Scientist: Let's start with the target. It is the lipoyl-binding domain of a putative glycine cleavage system H protein 3 from Dictyostelium discoideum; H proteins carry a lipoyl group that shuttles intermediates between the enzymes of glycine breakdown. The binder is a 94-residue minibinder.
Target sequence: TCTLGITKYASDQLKSIVNINLPDLNSTITRKQPFGNIESTKTVADLFSDVDGKAVLLNSDVIVDPTIVSHSPEDKGWLIKME
Starting binder sequence: SLREMLTAERLREIGKEVTRDLRRLLPRPRIPEPRILLGPGHIFAQITVRLERPVSEGIKRIVRDYVELLKRRYGDVKVRFEGDRIFIHVFLPL

Predicted starting complex, target first:
Amino acid sequence: TCTLGITKYASDQLKSIVNINLPDLNSTITRKQPFGNIESTKTVADLFSDVDGKAVLLNSDVIVDPTIVSHSPEDKGWLIKME
Amino acid sequence: SLREMLTAERLREIGKEVTRDLRRLLPRPRIPEPRILLGPGHIFAQITVRLERPVSEGIKRIVRDYVELLKRRYGDVKVRFEGDRIFIHVFLPL
């Protein structure tokens, strides 16, 4: 099981995050294909995994309040857990 | 698990009710089928509404009042507005 998120550097480059789109539960995550995206006031950034697997858990807190990713990207702002 | 499946079924029914209500309350909404998602210790529905225009303060008030009714019936319900979109999340414990 691994936890996917974005780095503080990536979060800083995106500026104001306004929405986060994540895959359905048990979706197959494939390397080199985006599993979701982050919408900001500046741009939309695709999300990639370094490994193949399945999404097993979503962070409901960041779905409800995307600003958590801006303020706590490497702690409370995790996005999915996969296996 | 059986509990997850039954909870998801209940959330699908709640999502249909909410969708029907929102279609009556809002101007020309586009509302795709609710998504059923799993979080830590709970399962939740995301109902997404897209309007033709950015959500006005008047519409926000209407939706917030409706969400207060939903909270009385279902407990943990949240709403967020972003541009022309409305997100309603209904949470049920596992």
């Amino acid at each position: 099981t691994c936890t996917l998120g974005i780095t503080k550097y990536a979060s800083d480059q995106l500026k104001s995050i306004v929405n986060i789109n994540l895959p359905d539960l048990n979706s197959t995550i494939t390397r080199k294909q985006p599993f979701g995206n982050i919408e900001s006031t500046k741009t939309v950034a695709d999300l990639f995994s370094d490994v193949d697997g399945k999404a097993v858990l979503l962070n409901s807190d960041v779905i409800v309040d995307p600003t958590i990713v801006s303020h706590s990207p490497e702690d409370k702002g995790w996005l999915i857990k996969m296996e | 698990s059986l509990r997850e499946m039954l909870t998801a079924e209940r959330l699908r029914e709640i999502g249909k009710e909410v969708t029907r209500d929102l279609r009556r309350l809002l101007p020309r909404p586009r509302i795709p089928e609710p998504r059923i998602l799993l979080g830590p210790g709970h399962i939740f529905a995301q109902i997404t509404v897209r309007l033709e225009r950015p959500v006005s303060e008047g519409i926000k008030r209407i939706v917030r009042d409706y969400v207060e009714l939903l909270k009385r019936r279902y407990g943990d319900v949240k709403v967020r507005f972003e541009g022309d979109r409305i997100f309603i999340h209904v949470f049920l414990p596992l």
What does the site look like?

Colleague: It is a mostly greasy surface with a few polar and charged spots. Target residues Leu22, Leu25, Leu57, Leu58, Ile63, Val64, Pro66 and Trp78 supply the hydrophobic part. Asp24 and Glu39 bring negative charge, while Asn19 and Ser60 offer hydrogen bonds. The starting binder covers it with a four-stranded sheet. On strand 1, Leu38 packs against target Leu25 and Leu57 and pairs backbone to backbone with Leu58. Strand 2 brings His42 and Phe44 to Ser60, and strands 3 and 4 reach Asn19, Glu39, Ile63 and Val64. Bear in mind that everything here, structures and outcomes alike, is computed; none of it has been measured.

Scientist: The starting design is the reference, then. Arg35 opens strand 1. Will R35V let the binder engage the target more strongly?

Colleague: No, far less strongly, by the prediction. In the reference, Arg35 forms a salt bridge with target Asp24 and its side chain hydrogen-bonds to the backbone of Leu22. With Val35 the model settles on no reliable complex, so there are no new contacts to read. A likely reason is that valine has no charge to offer Asp24. The reference stays as it is.

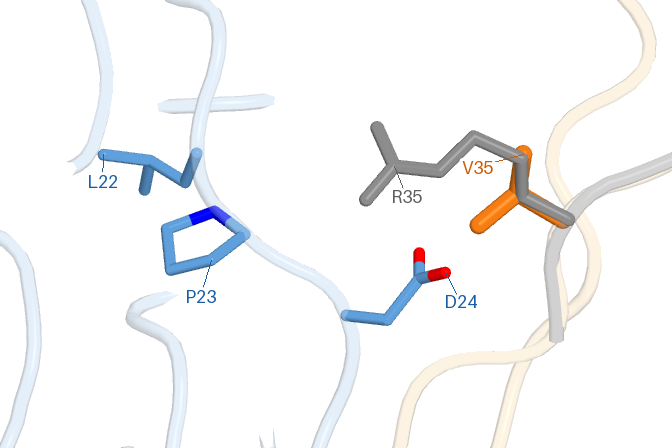
Close-up of R35V laid onto the earlier design's pose, with the old side chain in gray, the new one in orange and target residues Leu22, Pro23 and Asp24 in blue. Dashes in these pictures mark polar contacts in a single prediction; the text counts only contacts that most of the models share.

Scientist: Two residues along the same strand is Leu37. Can you please tell me, is the L37K variant better, worse, or the same as the reference for binding the target?

Colleague: Better, according to the predictions. Leu37 only packs against target Leu58. Lys37 keeps that contact and adds a salt bridge with Asp24 and a side-chain hydrogen bond to the backbone of Leu22. Arg35 gives up its own bond to Leu22 but now lies against Asp24, and Pro40 loses Leu57. The gain probably comes from a second positive charge near Asp24, on a chain long enough to stay against Leu58. L37K joins the reference.

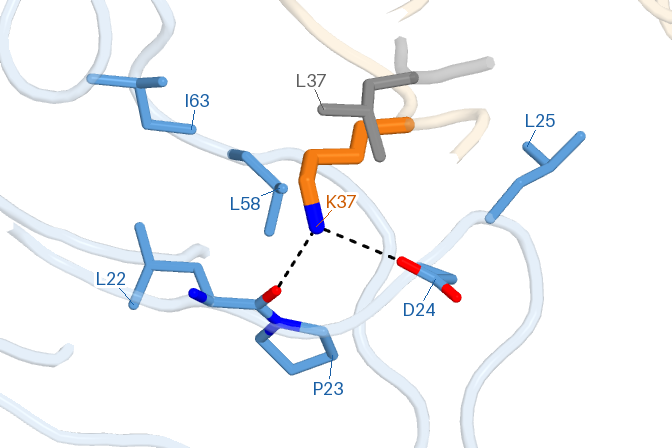
Close-up of L37K with target residues Leu22, Pro23, Asp24, Leu25, Leu58 and Ile63.

Scientist: Between those two sits Ile36. If you tried I36V in the binder, what outcome for binding would you anticipate?

Colleague: Essentially no change is predicted. Ile36 pairs with target Leu25 through its backbone and also packs on it with its side chain. Val36 keeps the backbone pairing but loses the packing, while Pro40 regains contact with Leu57. Valine is smaller but still hydrophobic, which may be why the loss costs so little. The reference keeps Ile36.

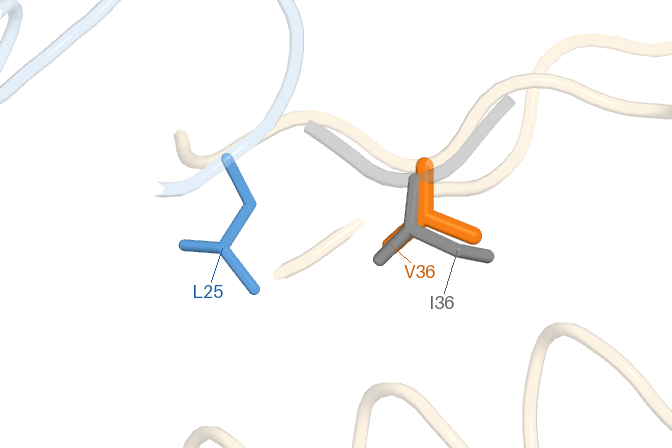
Close-up of I36V with target residue Leu25.

Scientist: Now strand 4, where His89 faces the target. Would the H89Y variant bind the target weaker than the reference, or stronger?

Colleague: Stronger, most likely. His89 packs on target Ile63 in the current reference. Tyr89 packs on both Ile63 and Val64, and its side chain hydrogen-bonds to the backbone of Ile63. Arg80 drops one bond, to the backbone of Val64. Tyrosine's larger aromatic ring plausibly suits this greasy patch, with its hydroxyl still able to hydrogen-bond. H89Y is carried forward alongside L37K.

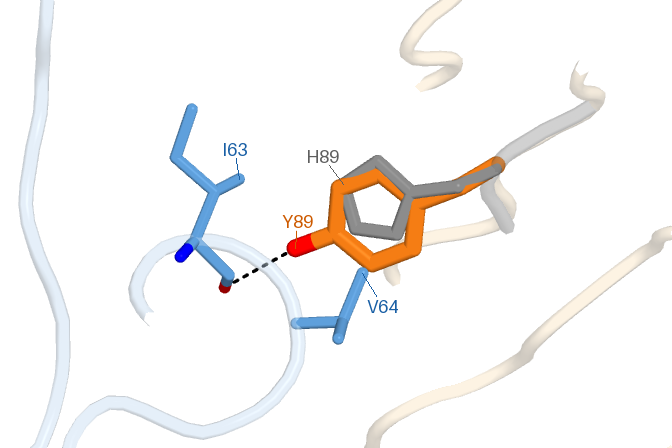
Close-up of H89Y with target residues Ile63 and Val64.

Scientist: Arg80 is on strand 3, next in line. Before I put R80K on the order sheet, tell me: does it hurt binding to the target?

Colleague: Yes, binding is predicted to suffer. Arg80 reaches a lot of the target: its side chain hydrogen-bonds to Asn19 and to the backbones of Val18 and Ile63, and it packs on Pro66. Lys80 keeps Asn19 and Ile63 but loses Val18 and Pro66. Lysine has the same charge but fewer hydrogen-bonding groups, which may explain the drop. Arg80 stays in the reference.

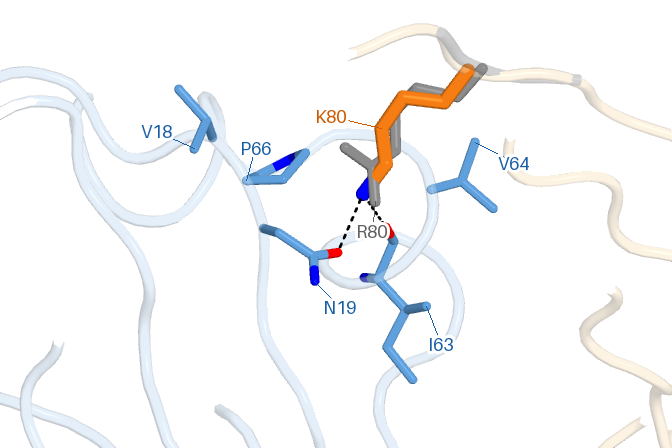
Close-up of R80K with target residues Val18, Asn19, Ile63, Val64 and Pro66.

Scientist: Pro40 is in the loop after strand 1. Will P40E let the binder engage the target more strongly?

Colleague: Yes, more strongly, the predictions say. The contacts don't show why. Pro40 packs on target Trp78, whereas Glu40 only grazes Leu57, Leu58 and Trp78, with no firm contact to any of them. So the edit looks favorable without a visible new interaction to credit. The reference now carries L37K, H89Y and P40E.

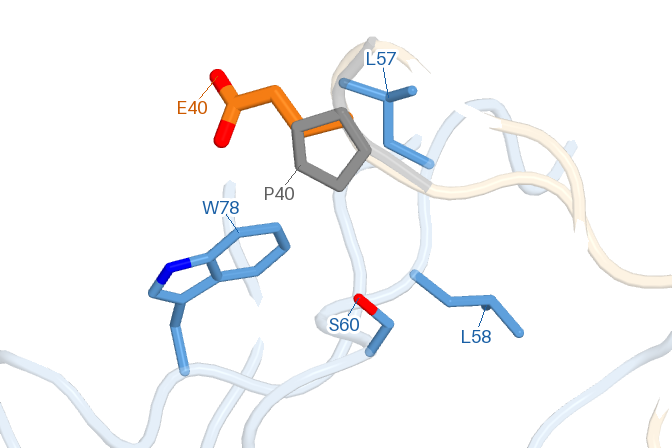
Close-up of P40E with target residues Leu57, Leu58, Ser60 and Trp78.

Scientist: Let's go to helix 1 and Met5. Can you please tell me, is the M5E variant better, worse, or the same as the reference for binding the target?

Colleague: The same, as far as the model can tell. Neither Met5 nor Glu5 holds any lasting contact with the target. With the residue away from the interface, swapping a greasy side chain for a charged one seems to leave binding alone. Met5 remains.

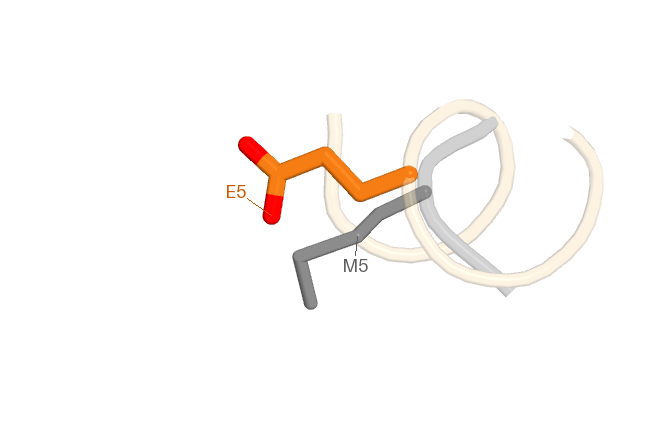
Close-up of M5E, where no target residue is close enough to be drawn.

Scientist: Back on strand 3, Glu82 is two residues past Arg80. If you tried E82Q in the binder, what outcome for binding would you anticipate?

Colleague: Essentially no change, on the predictions. Glu82 packs on target Val18, and Gln82 does the same. The only listed loss is elsewhere: Phe91 lets go of Val64. Glutamine is nearly the same size as glutamate, so removing the charge appears to matter little here. Glu82 is kept.

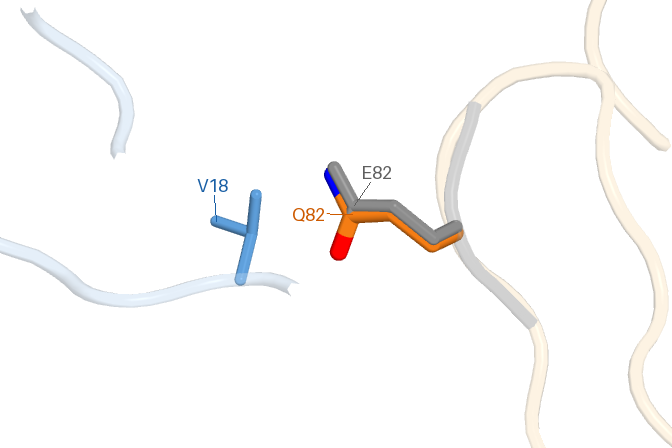
Close-up of E82Q with target residue Val18.

Scientist: Gly39 sits at the end of strand 1, just before Glu40. Would the G39P variant bind the target weaker than the reference, or stronger?

Colleague: Weaker, most likely, and by a wide margin. Gly39 makes only glancing contact with target Leu57 and Leu58, yet with Pro39 the model finds no dependable way to dock the binder. Proline is rigid and lacks a backbone N-H, so it may disturb the strand that carries Arg35, Lys37 and Leu38. Gly39 stays.

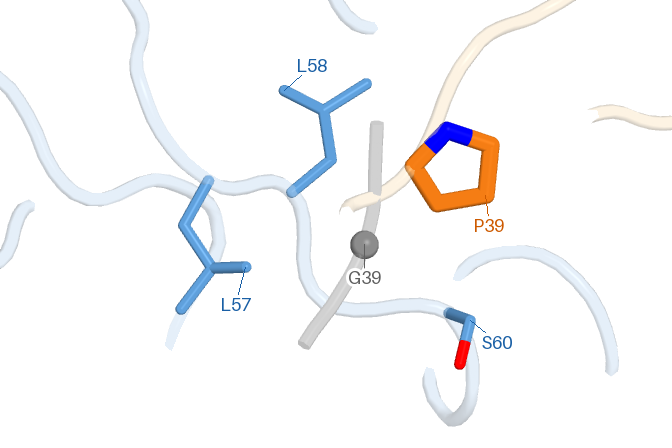
Close-up of G39P with target residues Leu57, Leu58 and Ser60.

Scientist: Glu33 is in the loop leading into strand 1. Before I put E33V on the order sheet, tell me: does it hurt binding to the target?

Colleague: Yes, predicted binding suffers. The contacts can't explain it, because neither Glu33 nor Val33 holds on to the target. Any effect would have to be indirect, and nothing here shows what it is. The reference keeps Glu33.

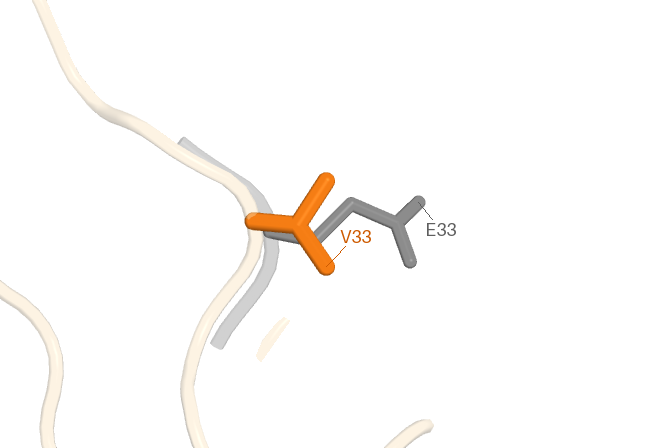
Close-up of E33V, where no target residue is close enough to be drawn.

Scientist: Leu51 is in another loop, after strand 2. Will L51M let the binder engage the target more strongly?

Colleague: No, about as strongly, by the model's estimate. Leu51 has no lasting contact with the target, and neither does Met51. Both are hydrophobic and similar in size, so a neutral result is unsurprising. Leu51 stays.

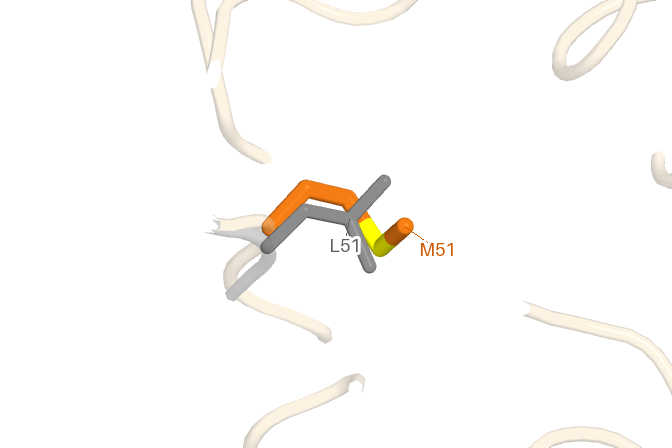
Close-up of L51M, where no target residue is close enough to be drawn.

Scientist: I'd like to return to Ile36 with a different side chain. Can you please tell me, is the I36E variant better, worse, or the same as the reference for binding the target?

Colleague: Worse, the predictions say. Glu36 keeps the backbone pairing with target Leu25 but loses the side-chain packing on it. Val36 lost that packing too and came out level, so the missing contact alone is not a sufficient explanation. The likelier problem is a charged group placed beside a greasy leucine. Ile36 remains.

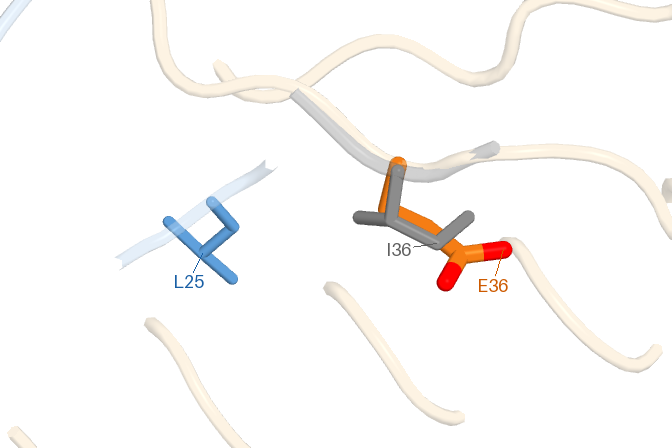
Close-up of I36E with target residue Leu25.

Scientist: R80K was judged before P40E entered the reference. If you tried R80K in the binder now, what outcome for binding would you anticipate?

Colleague: Essentially no change is predicted this time. Arg80 now bonds to Asn19 and the backbone of Val18, and packs on Pro66. Lys80 keeps Asn19, picks up the backbone of Ile63, and loses the other two. Tyr89 also loses its bond to Ile63, and binder Glu82 ends up near target Glu39, a like charge. None of that explains why the result is milder than before, so the cost of lysine here is uncertain. Arg80 stays.

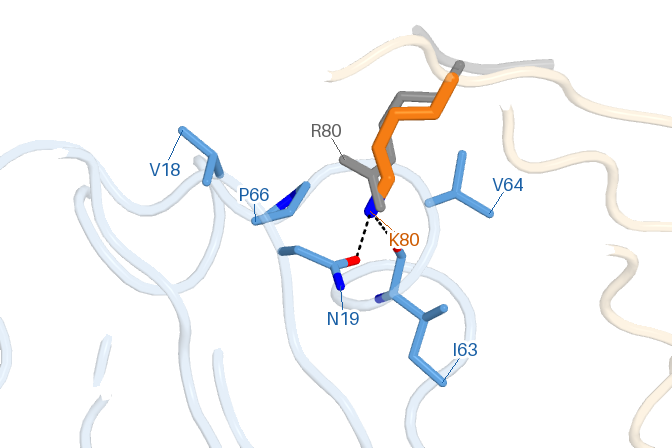
Close-up of R80K in the updated reference, with target residues Val18, Asn19, Ile63, Val64 and Pro66.

Scientist: And Arg35 again, with a bulkier greasy residue than valine. Would the R35I variant bind the target weaker than the reference, or stronger?

Colleague: Weaker, most likely, and far weaker. Arg35 packs on target Asp24 and forms a salt bridge with it. Ile35 still touches Asp24 but cannot pair with its charge. Lys37 also loses both its salt bridge with Asp24 and its bond to the backbone of Leu22. As with valine, the missing positive charge is the probable reason. Arg35 is retained.

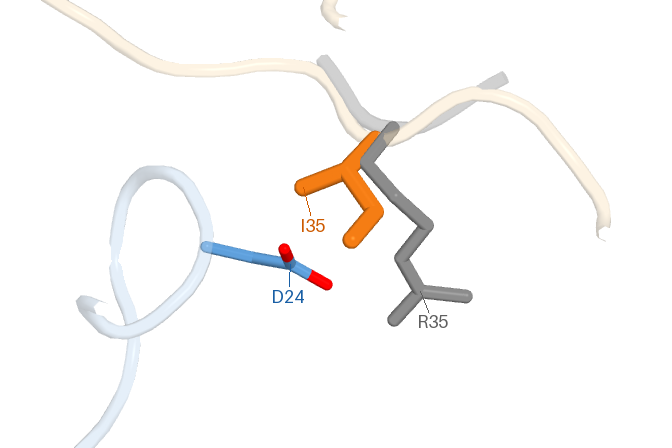
Close-up of R35I with target residue Asp24.

Scientist: Back to position 80 with a shorter side chain. Before I put R80H on the order sheet, tell me: does it hurt binding to the target?

Colleague: Yes, predicted binding suffers badly. His80 loses Asn19, the backbone of Val18 and the packing on Pro66, and gains only a hydrogen bond to the backbone of Val64. Lys37 loses its salt bridge with Asp24 as well. Histidine is probably too short to cover what arginine reaches. The reference is unchanged.

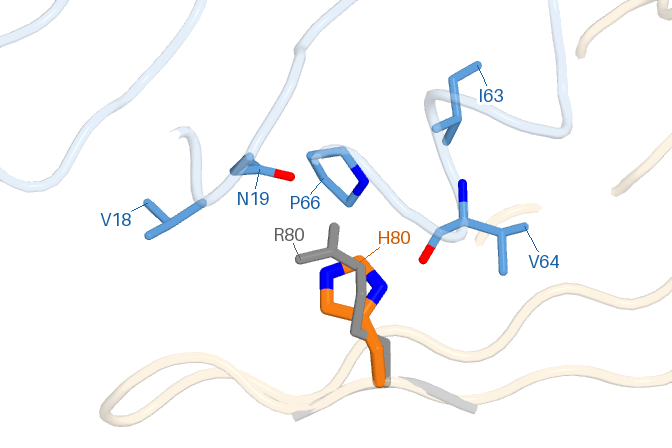
Close-up of R80H with target residues Val18, Asn19, Ile63, Val64 and Pro66.

Scientist: What about undoing the edit on strand 1? Will K37L let the binder engage the target more strongly?

Colleague: No, less strongly, on the predictions. Leu37 still packs on target Leu58 but has no salt bridge with Asp24 and no bond to the backbone of Leu22. Arg35 takes up the Leu22 bond but no longer packs on Asp24, and Glu40 gains contact with Leu57. That doesn't make up the difference, which again suggests that lysine's charge matters here. Lys37 stays.

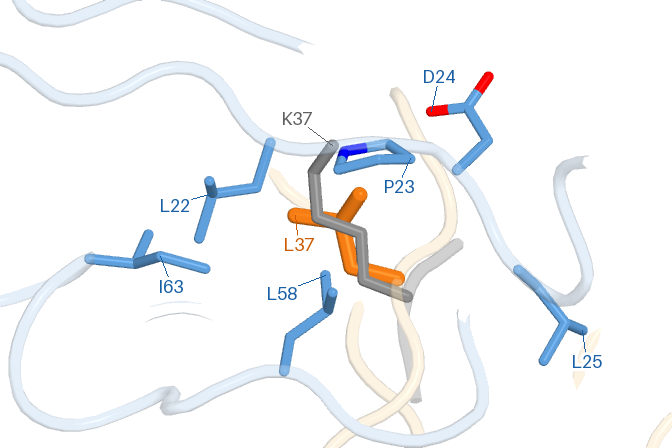
Close-up of K37L with target residues Leu22, Pro23, Asp24, Leu25, Leu58 and Ile63.

Scientist: Position 80 once more, with an aromatic ring. Can you please tell me, is the R80Y variant better, worse, or the same as the reference for binding the target?

Colleague: Far worse, by the prediction. Arg80's bonds to Asn19 and the backbone of Val18 and its packing on Pro66 have no readable replacement, because the model gives no trustworthy complex with Tyr80. Tyrosine lacks arginine's positive charge and its several hydrogen-bonding groups, a plausible reason for the loss. Arg80 stays.

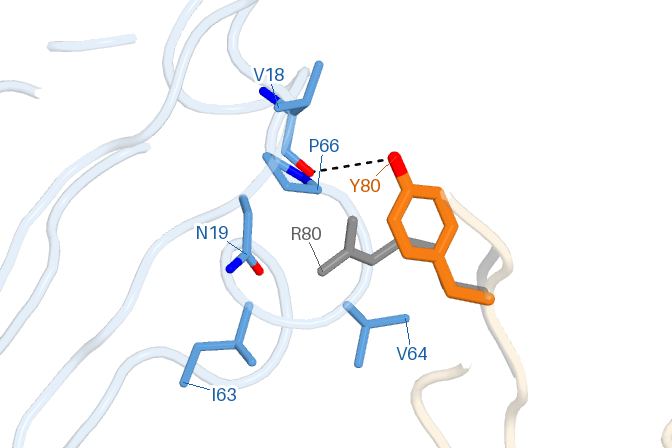
Close-up of R80Y with target residues Val18, Asn19, Ile63, Val64 and Pro66.

Scientist: So which design comes out on top?

Colleague: The one carrying L37K, H89Y and P40E, predicted to be far better than the starting design.
Final binder sequence: SLREMLTAERLREIGKEVTRDLRRLLPRPRIPEPRIKLGEGHIFAQITVRLERPVSEGIKRIVRDYVELLKRRYGDVKVRFEGDRIFIYVFLPL

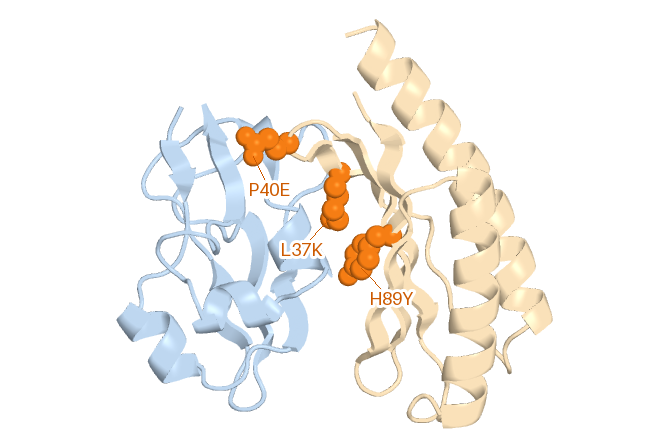
The whole final complex, with the target in pale blue, the binder in pale orange and the side chains that differ from the start as orange spheres.

Scientist: What does this target want from a binder, then?

Colleague: The predictions favor positive charge around target Asp24: arginine at binder position 35, where valine and isoleucine both fare far worse, and lysine at 37, which beats leucine in both directions. Position 36 wants a hydrophobic side chain against Leu25; isoleucine and valine are level, and glutamate is worse. At 80, a long, positively charged side chain is needed to reach Asn19 and its surroundings. Arginine is the safest choice, lysine ranges from worse to equal, and histidine and tyrosine are best avoided. At 89, tyrosine is favored over histidine against Ile63 and Val64.

Keep glycine at 39 rather than proline. Glutamate at 40 is favored over proline, though the contacts don't say why. Position 82 tolerates glutamate or glutamine. Leu38, His42, Phe44, Arg85, Phe87 and Phe91 also line the modelled interface, but no edit tests them, so their importance is only inferred from contacts. And distance from the target is no guarantee of safety: changes at 5 and 51 look neutral, but E33V is predicted to weaken binding.